User: The target is a VOC domain-containing protein from Pseudomonadota.

Target sequence: MKIDYIEFSSPELAATKDFFAQAFGWTFNDYGPEYQELADAGVSGGIASGPLAPPLVILKTDDLEAALEKIRAAGAEITKTIFDFPGGRRFEFREPGGTEMAVWSER

Starting antibody Fv, numbered sequentially along each chain: VH: QVQLQQPGTELVNPGASLKMSCKTSGYDFTFYGMHWVKQTPGQGLEWIGAISASDGETSYSQKFKGKATLTTDTSSSTAYMQLSSLTSEDSAVYYCARSGRGIMEYWGQGTSVTVSS VL: QIVLTQSPSSLAVSVGEKVTLSCKSSQSLKHPKFGVGFLAWYQQKSGRSPKLLLHWYNTRASGVPDRFTGSGSGTDFTLTISSVKAEDLAVYYCQQHYNSELTFGGGTKLEIK

Structure prediction before any mutation:
């Protein structure tokens, strides 16, 4: 499993977008007033309107159920069990050190 | 539980302005967009515009630019829409709807606006 | 602006029949990475607010029965009701959530014979 997508949560979405564009030259696809998707940032990702939080790192797998069991067995807490996600399915977890992450699959 | 409360009816004179409210509860007002939708009797739904509660950024349908103005009051968790220069064509039901990524999951009960002759 | 065209404008069916409603977009609504469509479906019963049925073209909202399914490709989308119930009497609207200027289709009125 490798990092596939990074999701930022910003209480000031427009200001965050403008800073990334000005400072880094990133470009964006507009997917509504509550979401801006990274178009040219070196990794897939987006900026969601929401509470200030660490960026969500999203991993990709071919077998979501197997990944969930492996991550749980490694000592993680499953914070959101498997749910529908655009293009597939996703779950969320907290690793023993406290980092929240997600895993998704096409099926 | 998420609730969007709108006044039921508004009777207004032609040429006037009307500011209607959408009072929210049961969620953090600043995490979602508020969208406004017009429905005239016998016609479909028309999207008016949206406002981000966190930074006040707005997006409007081209048809409603200059007609509608969207605002929020974060301290009261309330969204507002002002309609200017009212005519009989503005007589309709107006909904507020909470959105994430343009998906309107929760709707108010609607405000029925009648512009009298 | 993205135009959504719904067909038929109305139809009448018997309880238990399969119903397919069409929504066509003037441009592709396809997500470049995930391949899904930025399309939502709403149900509106007489005298009530719209209710979200589907989003991301085929994902059911919480509490929506399995008889409602979505399908489609970039520009052509369908809502299928596999076995219509009397409570499904409503007007059905599609709505694109592809960009910041949202639009609705004109609606399809479903009646029970």
């Amino acid at each position: 499993m490798k990092i596939d997508y990074i999701e930022f949560s910003s209480p000031e979405l427009a200001a965050t977008k403008d800073f990334f564009a000005q400072a880094f030259g990133w470009t964006f696809n507009d997917y509504g007033p509550e979401y801006q998707e990274l178009a040219d940032a070196g990794v897939s990702g987006g900026i969601a309107s929401g509470p200030l939080a660490p960026p969500l790192v999203i991993l990709k797998t071919d077998d979501l159920e197997a990944a969930l069991e492996k991550i749980r067995a490694a000592g993680a807490e499953i914070t959101k069990t498997i749910f529908d996600f655009p293009g597939g399915r996703r779950f969320e977890f907290r690793e023993p050190g406290g980092t929240e992450m997600a895993v998704w699959s096409e099926r | 539980q998420v609730q969007l409360q709108q006044p039921g009816t508004e009777l207004v004179n032609p040429g006037a302005s009307l500011k209607m409210s959408c009072k929210t509860s049961g969620y953090d007002f600043t995490f979602y967009g508020m969208h406004w939708v017009k429905q005239t009797p016998g016609q479909g739904l028309e999207w008016i515009g949206a406002i981000s509660a966190s930074d006040g950024e707005t997006s409007y349908s081209q048809k409603f630019k200059g007609k509608a103005t969207l605002t929020t009051d974060t301290s009261s968790s309330t969204a507002y829409m002002q309609l200017s220069s009212l005519t009989s064509e503005d007589s309709a039901v107006y909904y507020c709807a909470r959105s994430g990524r343009g998906i309107m999951e929760y709707w108010g009960q609607g405000t029925s606006v009648t512009v009298s002759s | 602006q993205i135009v959504l065209t719904q067909s038929p404008s109305s139809l009448a069916v018997s309880v238990g029949e399969k119903v397919t409603l069409s929504c066509k977009s003037s441009q592709s609504l396809k997500h470049p990475k995930f391949g899904v469509g930025f399309l939502a479906w709403y149900q509106q019963k007489s005298g009530r607010s719209p209710k979200l049925l589907l989003h991301w073209y085929n994902t059911r909202a919480s509490g929506v029965p399995d008889r409602f399914t979505g399908s489609g490709s970039g520009t052509d989308f369908t809502l299928t009701i596999s076995s219509v119930k009397a409570e499904d009497l409503a007007v059905y609207y599609c709505q694109q959530h592809y960009n910041s200027e949202l639009t609705f289709g004109g609606g399809t009125k479903l009646e029970i014979k």

Model: All structures and binding effects discussed here are predicted by computation rather than measured in a laboratory.

User: What does the first step, heavy-chain G33S/D55E/G102Y, do?

Model: It comes out behind the starting design in the prediction. Originally, heavy-chain G33 grazes target E34, the G102 backbone hydrogen-bonds to that glutamate, and D55 sits near the similarly charged target E12. The variant has no reliable pose. D55E retains the negative charge, and replacing the glycines may crowd target E34, but the effects cannot be separated.

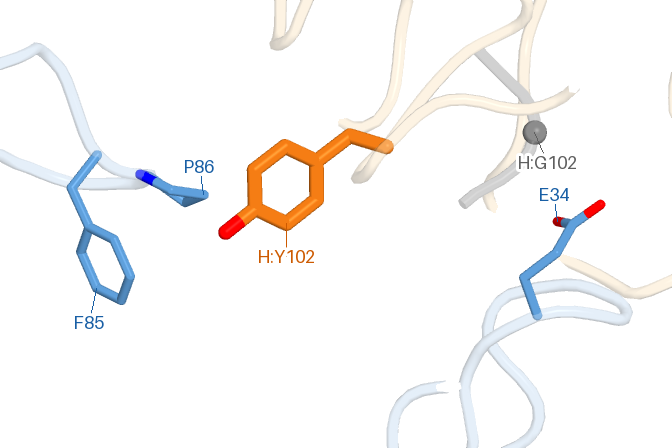
Heavy-chain G102Y is overlaid on the earlier pose, with the old residue gray, the new one orange, and target E34, F85 and P86 blue. These views use one predicted model apiece and draw its polar contacts as dashes; some don't hold up in repeat predictions, and the text doesn't count them.

User: What about heavy-chain R101L with light-chain H31F/K33H?

Model: The modelled interaction gets stronger, making this the best design so far. Heavy-chain L101 gives up arginine's salt bridge to target E7 and hydrogen bond to Y35, but keeps its backbone bond to target E34 and rests against E34 and Y35.

Light-chain F31 trades a hydrogen bond to target E37 for packing against target Y31, Y35 and E37. Light-chain H33 replaces the salt bridge to target D4 with a hydrogen bond and lies against D4 and Y5. This tyrosine-rich surface may reward nonpolar contact, though no substitution can take individual credit.

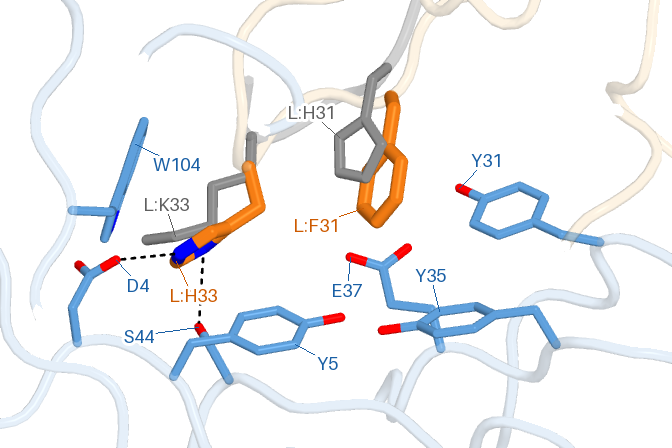
Light-chain H31F/K33H is shown with target D4, Y5, Y31, Y35, E37, S44 and W104.

User: With those carried forward, how does light-chain V36I fare?

Model: It is computed to be unfavorable. The valine sits against target P86, and the isoleucine variant cannot be placed with confidence. There may be too little room for an extra carbon.

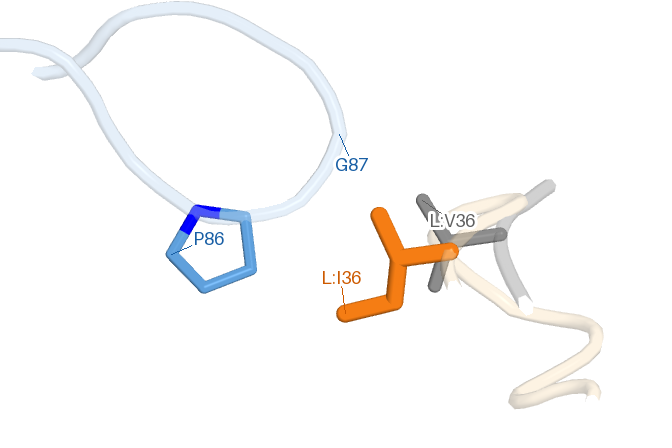
Light-chain V36I appears beside target P86 and G87.

User: And heavy-chain F31Y with light-chain H33N/Y98F?

Model: That comes out far behind in the prediction. Beforehand, heavy-chain F31 contacts target P51, light-chain H33 engages target D4 and Y5, and light-chain Y98 leans on target Y31. The new contacts are uncertain. Losing the histidine ring could cost packing, but the added and removed hydroxyls could also matter.

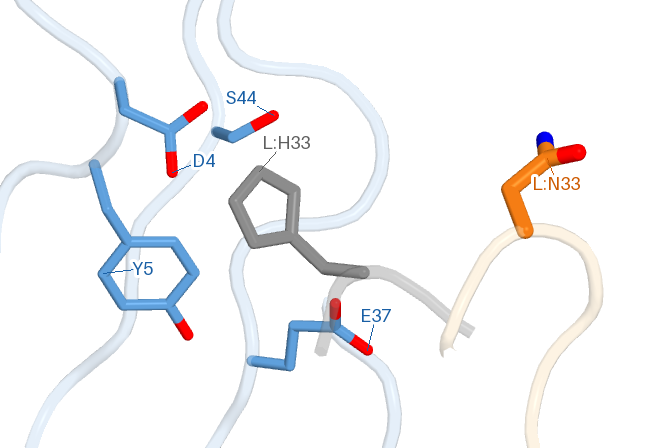
Light-chain H33N is superimposed on the earlier pose near target D4, Y5, E37 and S44.

User: What does light-chain H33R do alone?

Model: It is predicted to destabilize the complex greatly. Arginine could in principle pair with target D4, yet no dependable pose emerges. Histidine's compact ring may fit against target D4 and Y5 in a way that the long arginine cannot.

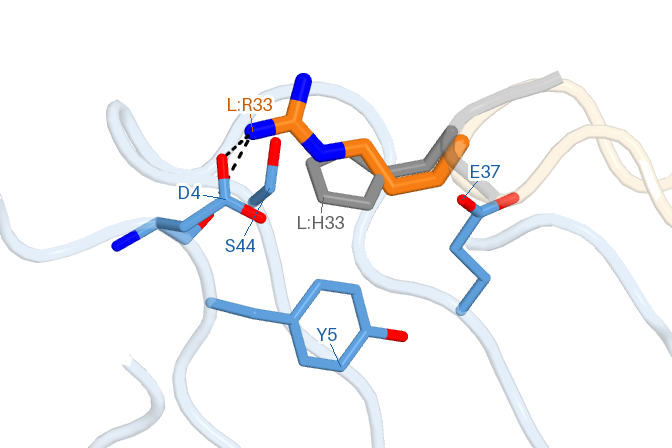
Light-chain H33R is drawn with target D4, Y5, E37 and S44.

User: How about heavy-chain S99K with light-chain K30V/T59H?

Model: The modelled interaction gets much weaker. Heavy-chain S99 hydrogen-bonds to target E34, while light-chain K30 and T59 only brush target Y31 and D84, respectively. Lysine might be too long for the serine's place despite its complementary charge, but the variant's geometry is unresolved and the cause is not isolated.

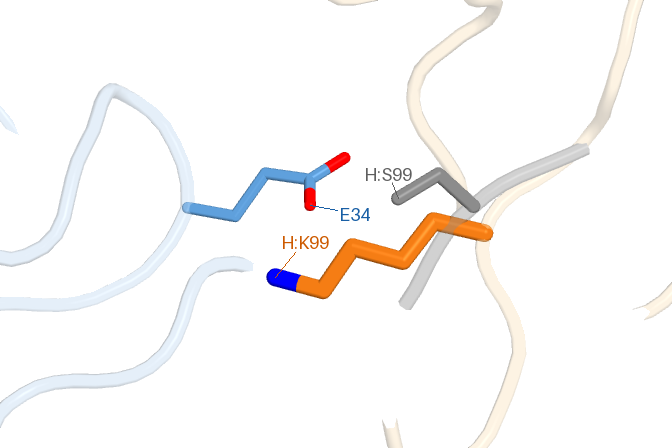
Heavy-chain S99K is laid onto the earlier pose beside target E34.

User: What happens with light-chain F34I?

Model: It is computed to be strongly unfavorable. The phenylalanine nestles among target Y5, F85 and W104. No trustworthy pose is available for isoleucine, but a smaller, branched side chain probably cannot cover this aromatic cluster as a flat ring does.

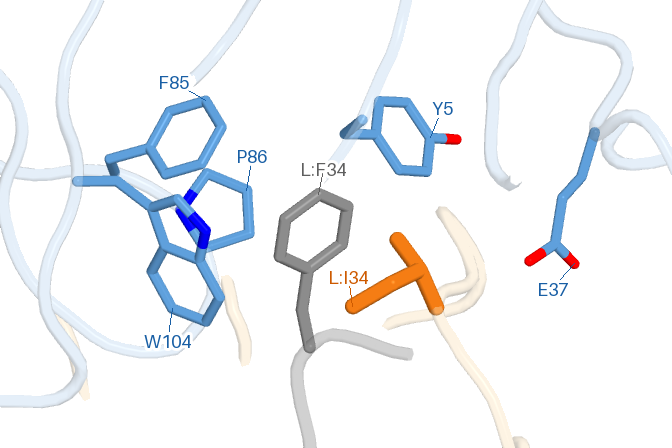
Light-chain F34I is overlaid on the earlier pose with target Y5, E37, F85, P86 and W104.

User: And light-chain F34Y/W56F/N58L?

Model: This step falls far behind in the prediction. Besides altering the ring in that cluster, it shrinks light-chain W56, which rests on target P86, and replaces light-chain N58, which has no lasting contact. Burying a hydroxyl or covering less of the proline could hurt, though the variant's placement is too uncertain to tell.

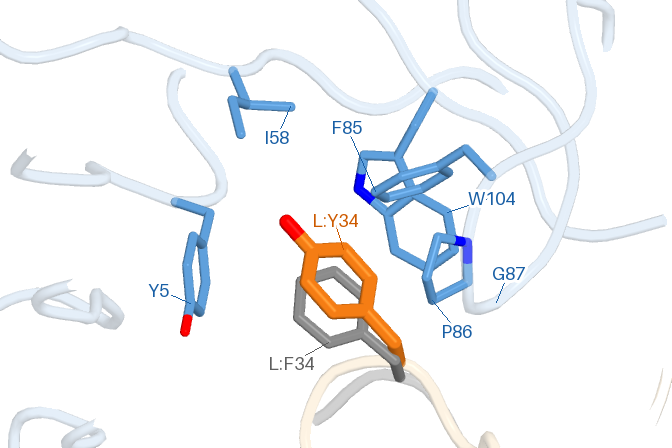
Light-chain F34Y is shown among target Y5, I58, F85, P86, G87 and W104.

User: What is the effect of light-chain F31V?

Model: The modelled interaction weakens sharply. Light-chain F31 spans target Y31, Y35 and E37. Valine yields no convincing pose and is presumably too short to bridge them, suggesting that hydrophobicity alone is insufficient here.

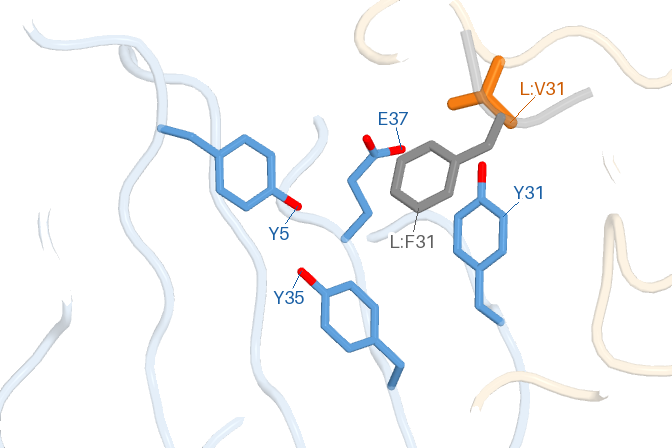
Light-chain F31V appears with target Y5, Y31, Y35 and E37.

User: How does heavy-chain S99H with light-chain H33W/W56D do?

Model: It is predicted to destabilize the complex severely. Larger rings replace the hydrogen-bond partners of target E34 and D4, and a charged aspartate replaces the tryptophan against target P86. Crowding and lost nonpolar contact are both plausible, with no reliable structure to distinguish them.

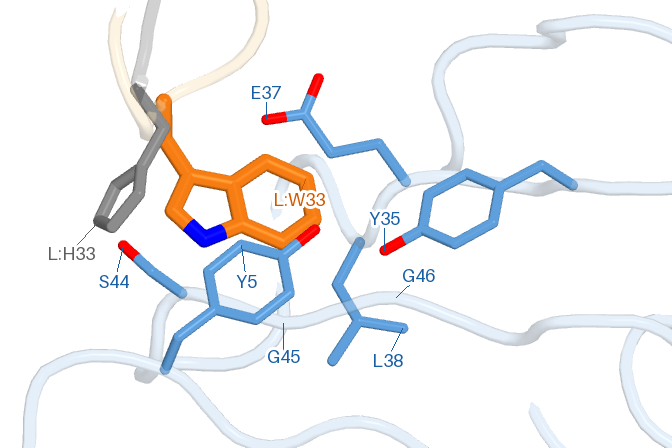
Light-chain H33W is superimposed on the earlier pose with target Y5, Y35, E37, L38, S44, G45 and G46.

User: What about light-chain F34W?

Model: It comes out about level in the prediction, so phenylalanine stays. Tryptophan meets the same target residues, Y5, F85 and W104. The cluster seems to accept a larger aromatic without rewarding it.

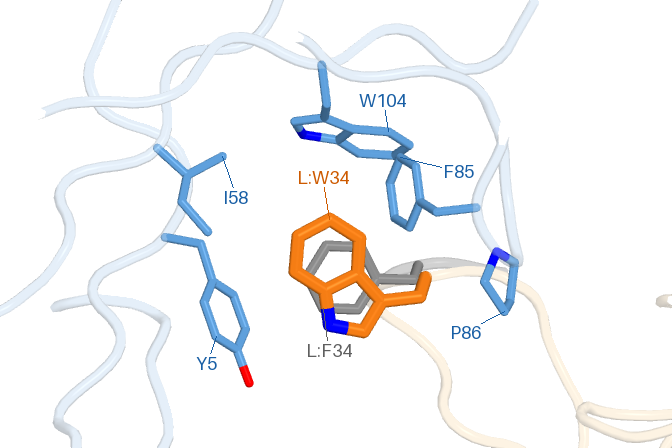
Light-chain F34W is drawn among target Y5, I58, F85, P86 and W104.

User: And heavy-chain G33A with light-chain H97S/S100G?

Model: The combination is computed to be highly unfavorable. In the best design so far, the heavy-chain G33 backbone hydrogen-bonds to target E34. Light-chain H97 skims target Y31, and light-chain S100 skims target D30, G32 and P33. The variant cannot be positioned reliably. Exchanging glycines might reshape the loops, but the contacts do not settle the cause.

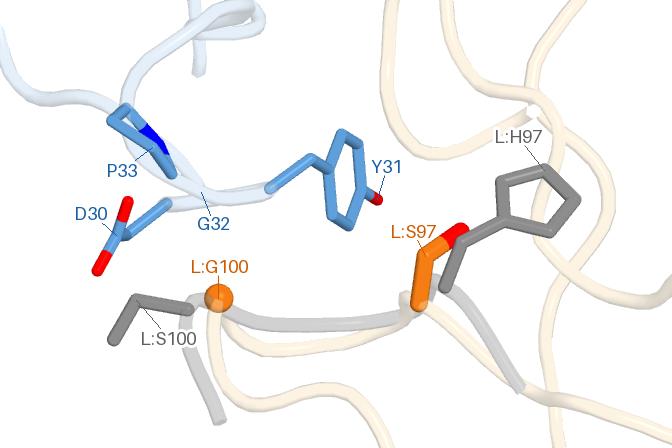
Light-chain H97S/S100G is laid onto the earlier pose beside target D30, Y31, G32 and P33.

User: What does heavy-chain Y32R do?

Model: It comes out ahead in the prediction and is carried forward. The tyrosine only grazes target E34, and the arginine has no persistent target contact. Hydrogen bonds also disappear from heavy-chain G33 and S99 to target E34, and from heavy-chain S54 to the target P11 backbone. The contacts do not explain the gain, although longer-range attraction to the target's acidic residues is conceivable.

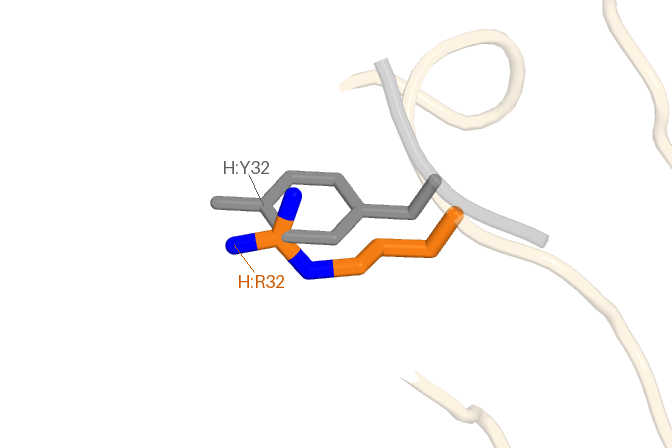
Heavy-chain Y32R is shown with no target residue near enough to draw.

User: How does light-chain P32K fare on that background?

Model: It is predicted to stabilize the complex and joins the best design so far. Where proline only brushes target Y31, lysine makes a backbone hydrogen bond to it. Neighboring light-chain H33 also gains a backbone hydrogen bond to target E37. Proline restricts the backbone and lacks an amide hydrogen, so its removal may matter more than the added charge.

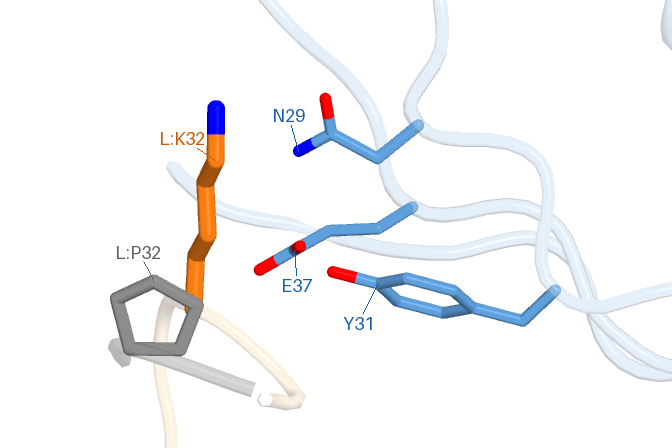
Light-chain P32K appears with target N29, Y31 and E37.

User: What about heavy-chain F31Y by itself?

Model: The modelled interaction is essentially unchanged, and the substitution is not kept. Neither ring holds a steady contact with the target here. That does not establish that it is harmless alongside light-chain H33N/Y98F, since in that earlier background heavy-chain F31 contacts target P51.

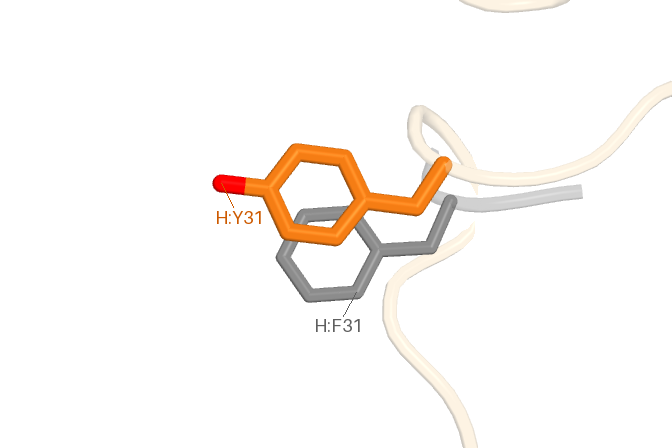
Heavy-chain F31Y is shown without target residues, none being close enough.

User: And heavy-chain T30L/G102L with light-chain Y98A?

Model: It comes out behind in the prediction. Heavy-chain position 30 has no stable contact either way, and heavy-chain L102 only grazes target Y31 and E34, much as glycine grazes E34. Light-chain A98 loses the tyrosine's packing against target Y31, leaving faint contact with target D30 and Y31. Heavy-chain L101 also stops packing against target E34. These losses may outweigh the contacts that heavy-chain F31 gains with target P11, G50 and P51.

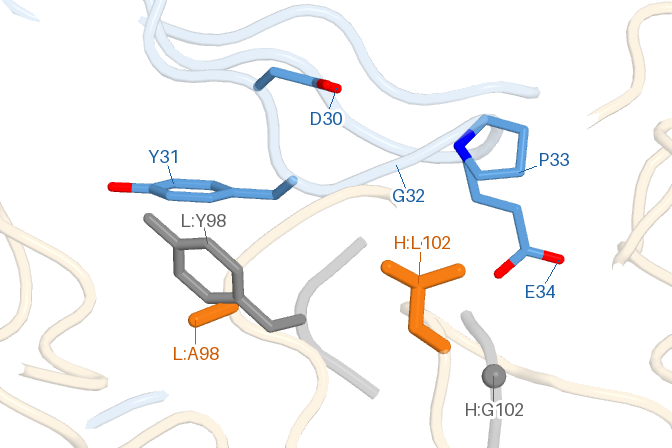
Heavy-chain G102L and light-chain Y98A are drawn with target D30, Y31, G32, P33 and E34.

User: Which design is best overall?

Model: The one carrying heavy-chain Y32R/R101L and light-chain H31F/P32K/K33H. It comes out far ahead of the start in the prediction, with moderate confidence in its modelled interface.

Its sequence is: VH: QVQLQQPGTELVNPGASLKMSCKTSGYDFTFRGMHWVKQTPGQGLEWIGAISASDGETSYSQKFKGKATLTTDTSSSTAYMQLSSLTSEDSAVYYCARSGLGIMEYWGQGTSVTVSS VL: QIVLTQSPSSLAVSVGEKVTLSCKSSQSLKFKHFGVGFLAWYQQKSGRSPKLLLHWYNTRASGVPDRFTGSGSGTDFTLTISSVKAEDLAVYYCQQHYNSELTFGGGTKLEIK

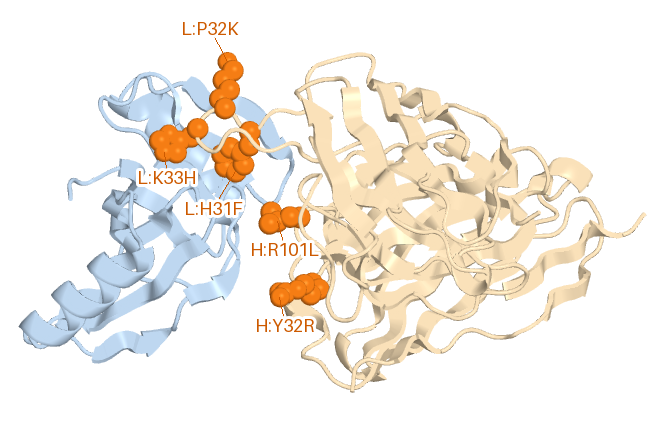
The whole final complex shows the target in pale blue, the binder in pale orange, and side chains that differ from the start as orange spheres.

User: What does this target want from a binder?

Model: The predictions favor an interface centered on the first light-chain binding loop, CDR-L1, with rings meeting the target's aromatic residues. Light-chain F31 covers target Y31, Y35 and E37, while phenylalanine or tryptophan at light-chain 34 meets target Y5, F85 and W104. Light-chain H33 combines packing against target Y5 with hydrogen bonds to target D4, S44 and E37. Lysine is favored over proline at light-chain 32, probably for backbone bonding.

Around these, light-chain V36 and W56 cover target P86, and light-chain F38 and Y98 lie against target Y31. Heavy-chain L101 supplies nonpolar contact with target E34 and Y35, plus a backbone bond to E34. Arginine is favored at heavy-chain 32 for unclear reasons.

On the light chain, the predictions argue against small branched replacements for the rings at 31 and 34, arginine at 33 and isoleucine at 36. Enlarging heavy-chain G33, S99 or G102 near target E34, or shrinking light-chain W56 or Y98, also looks unfavorable, though that evidence comes only from combined substitutions.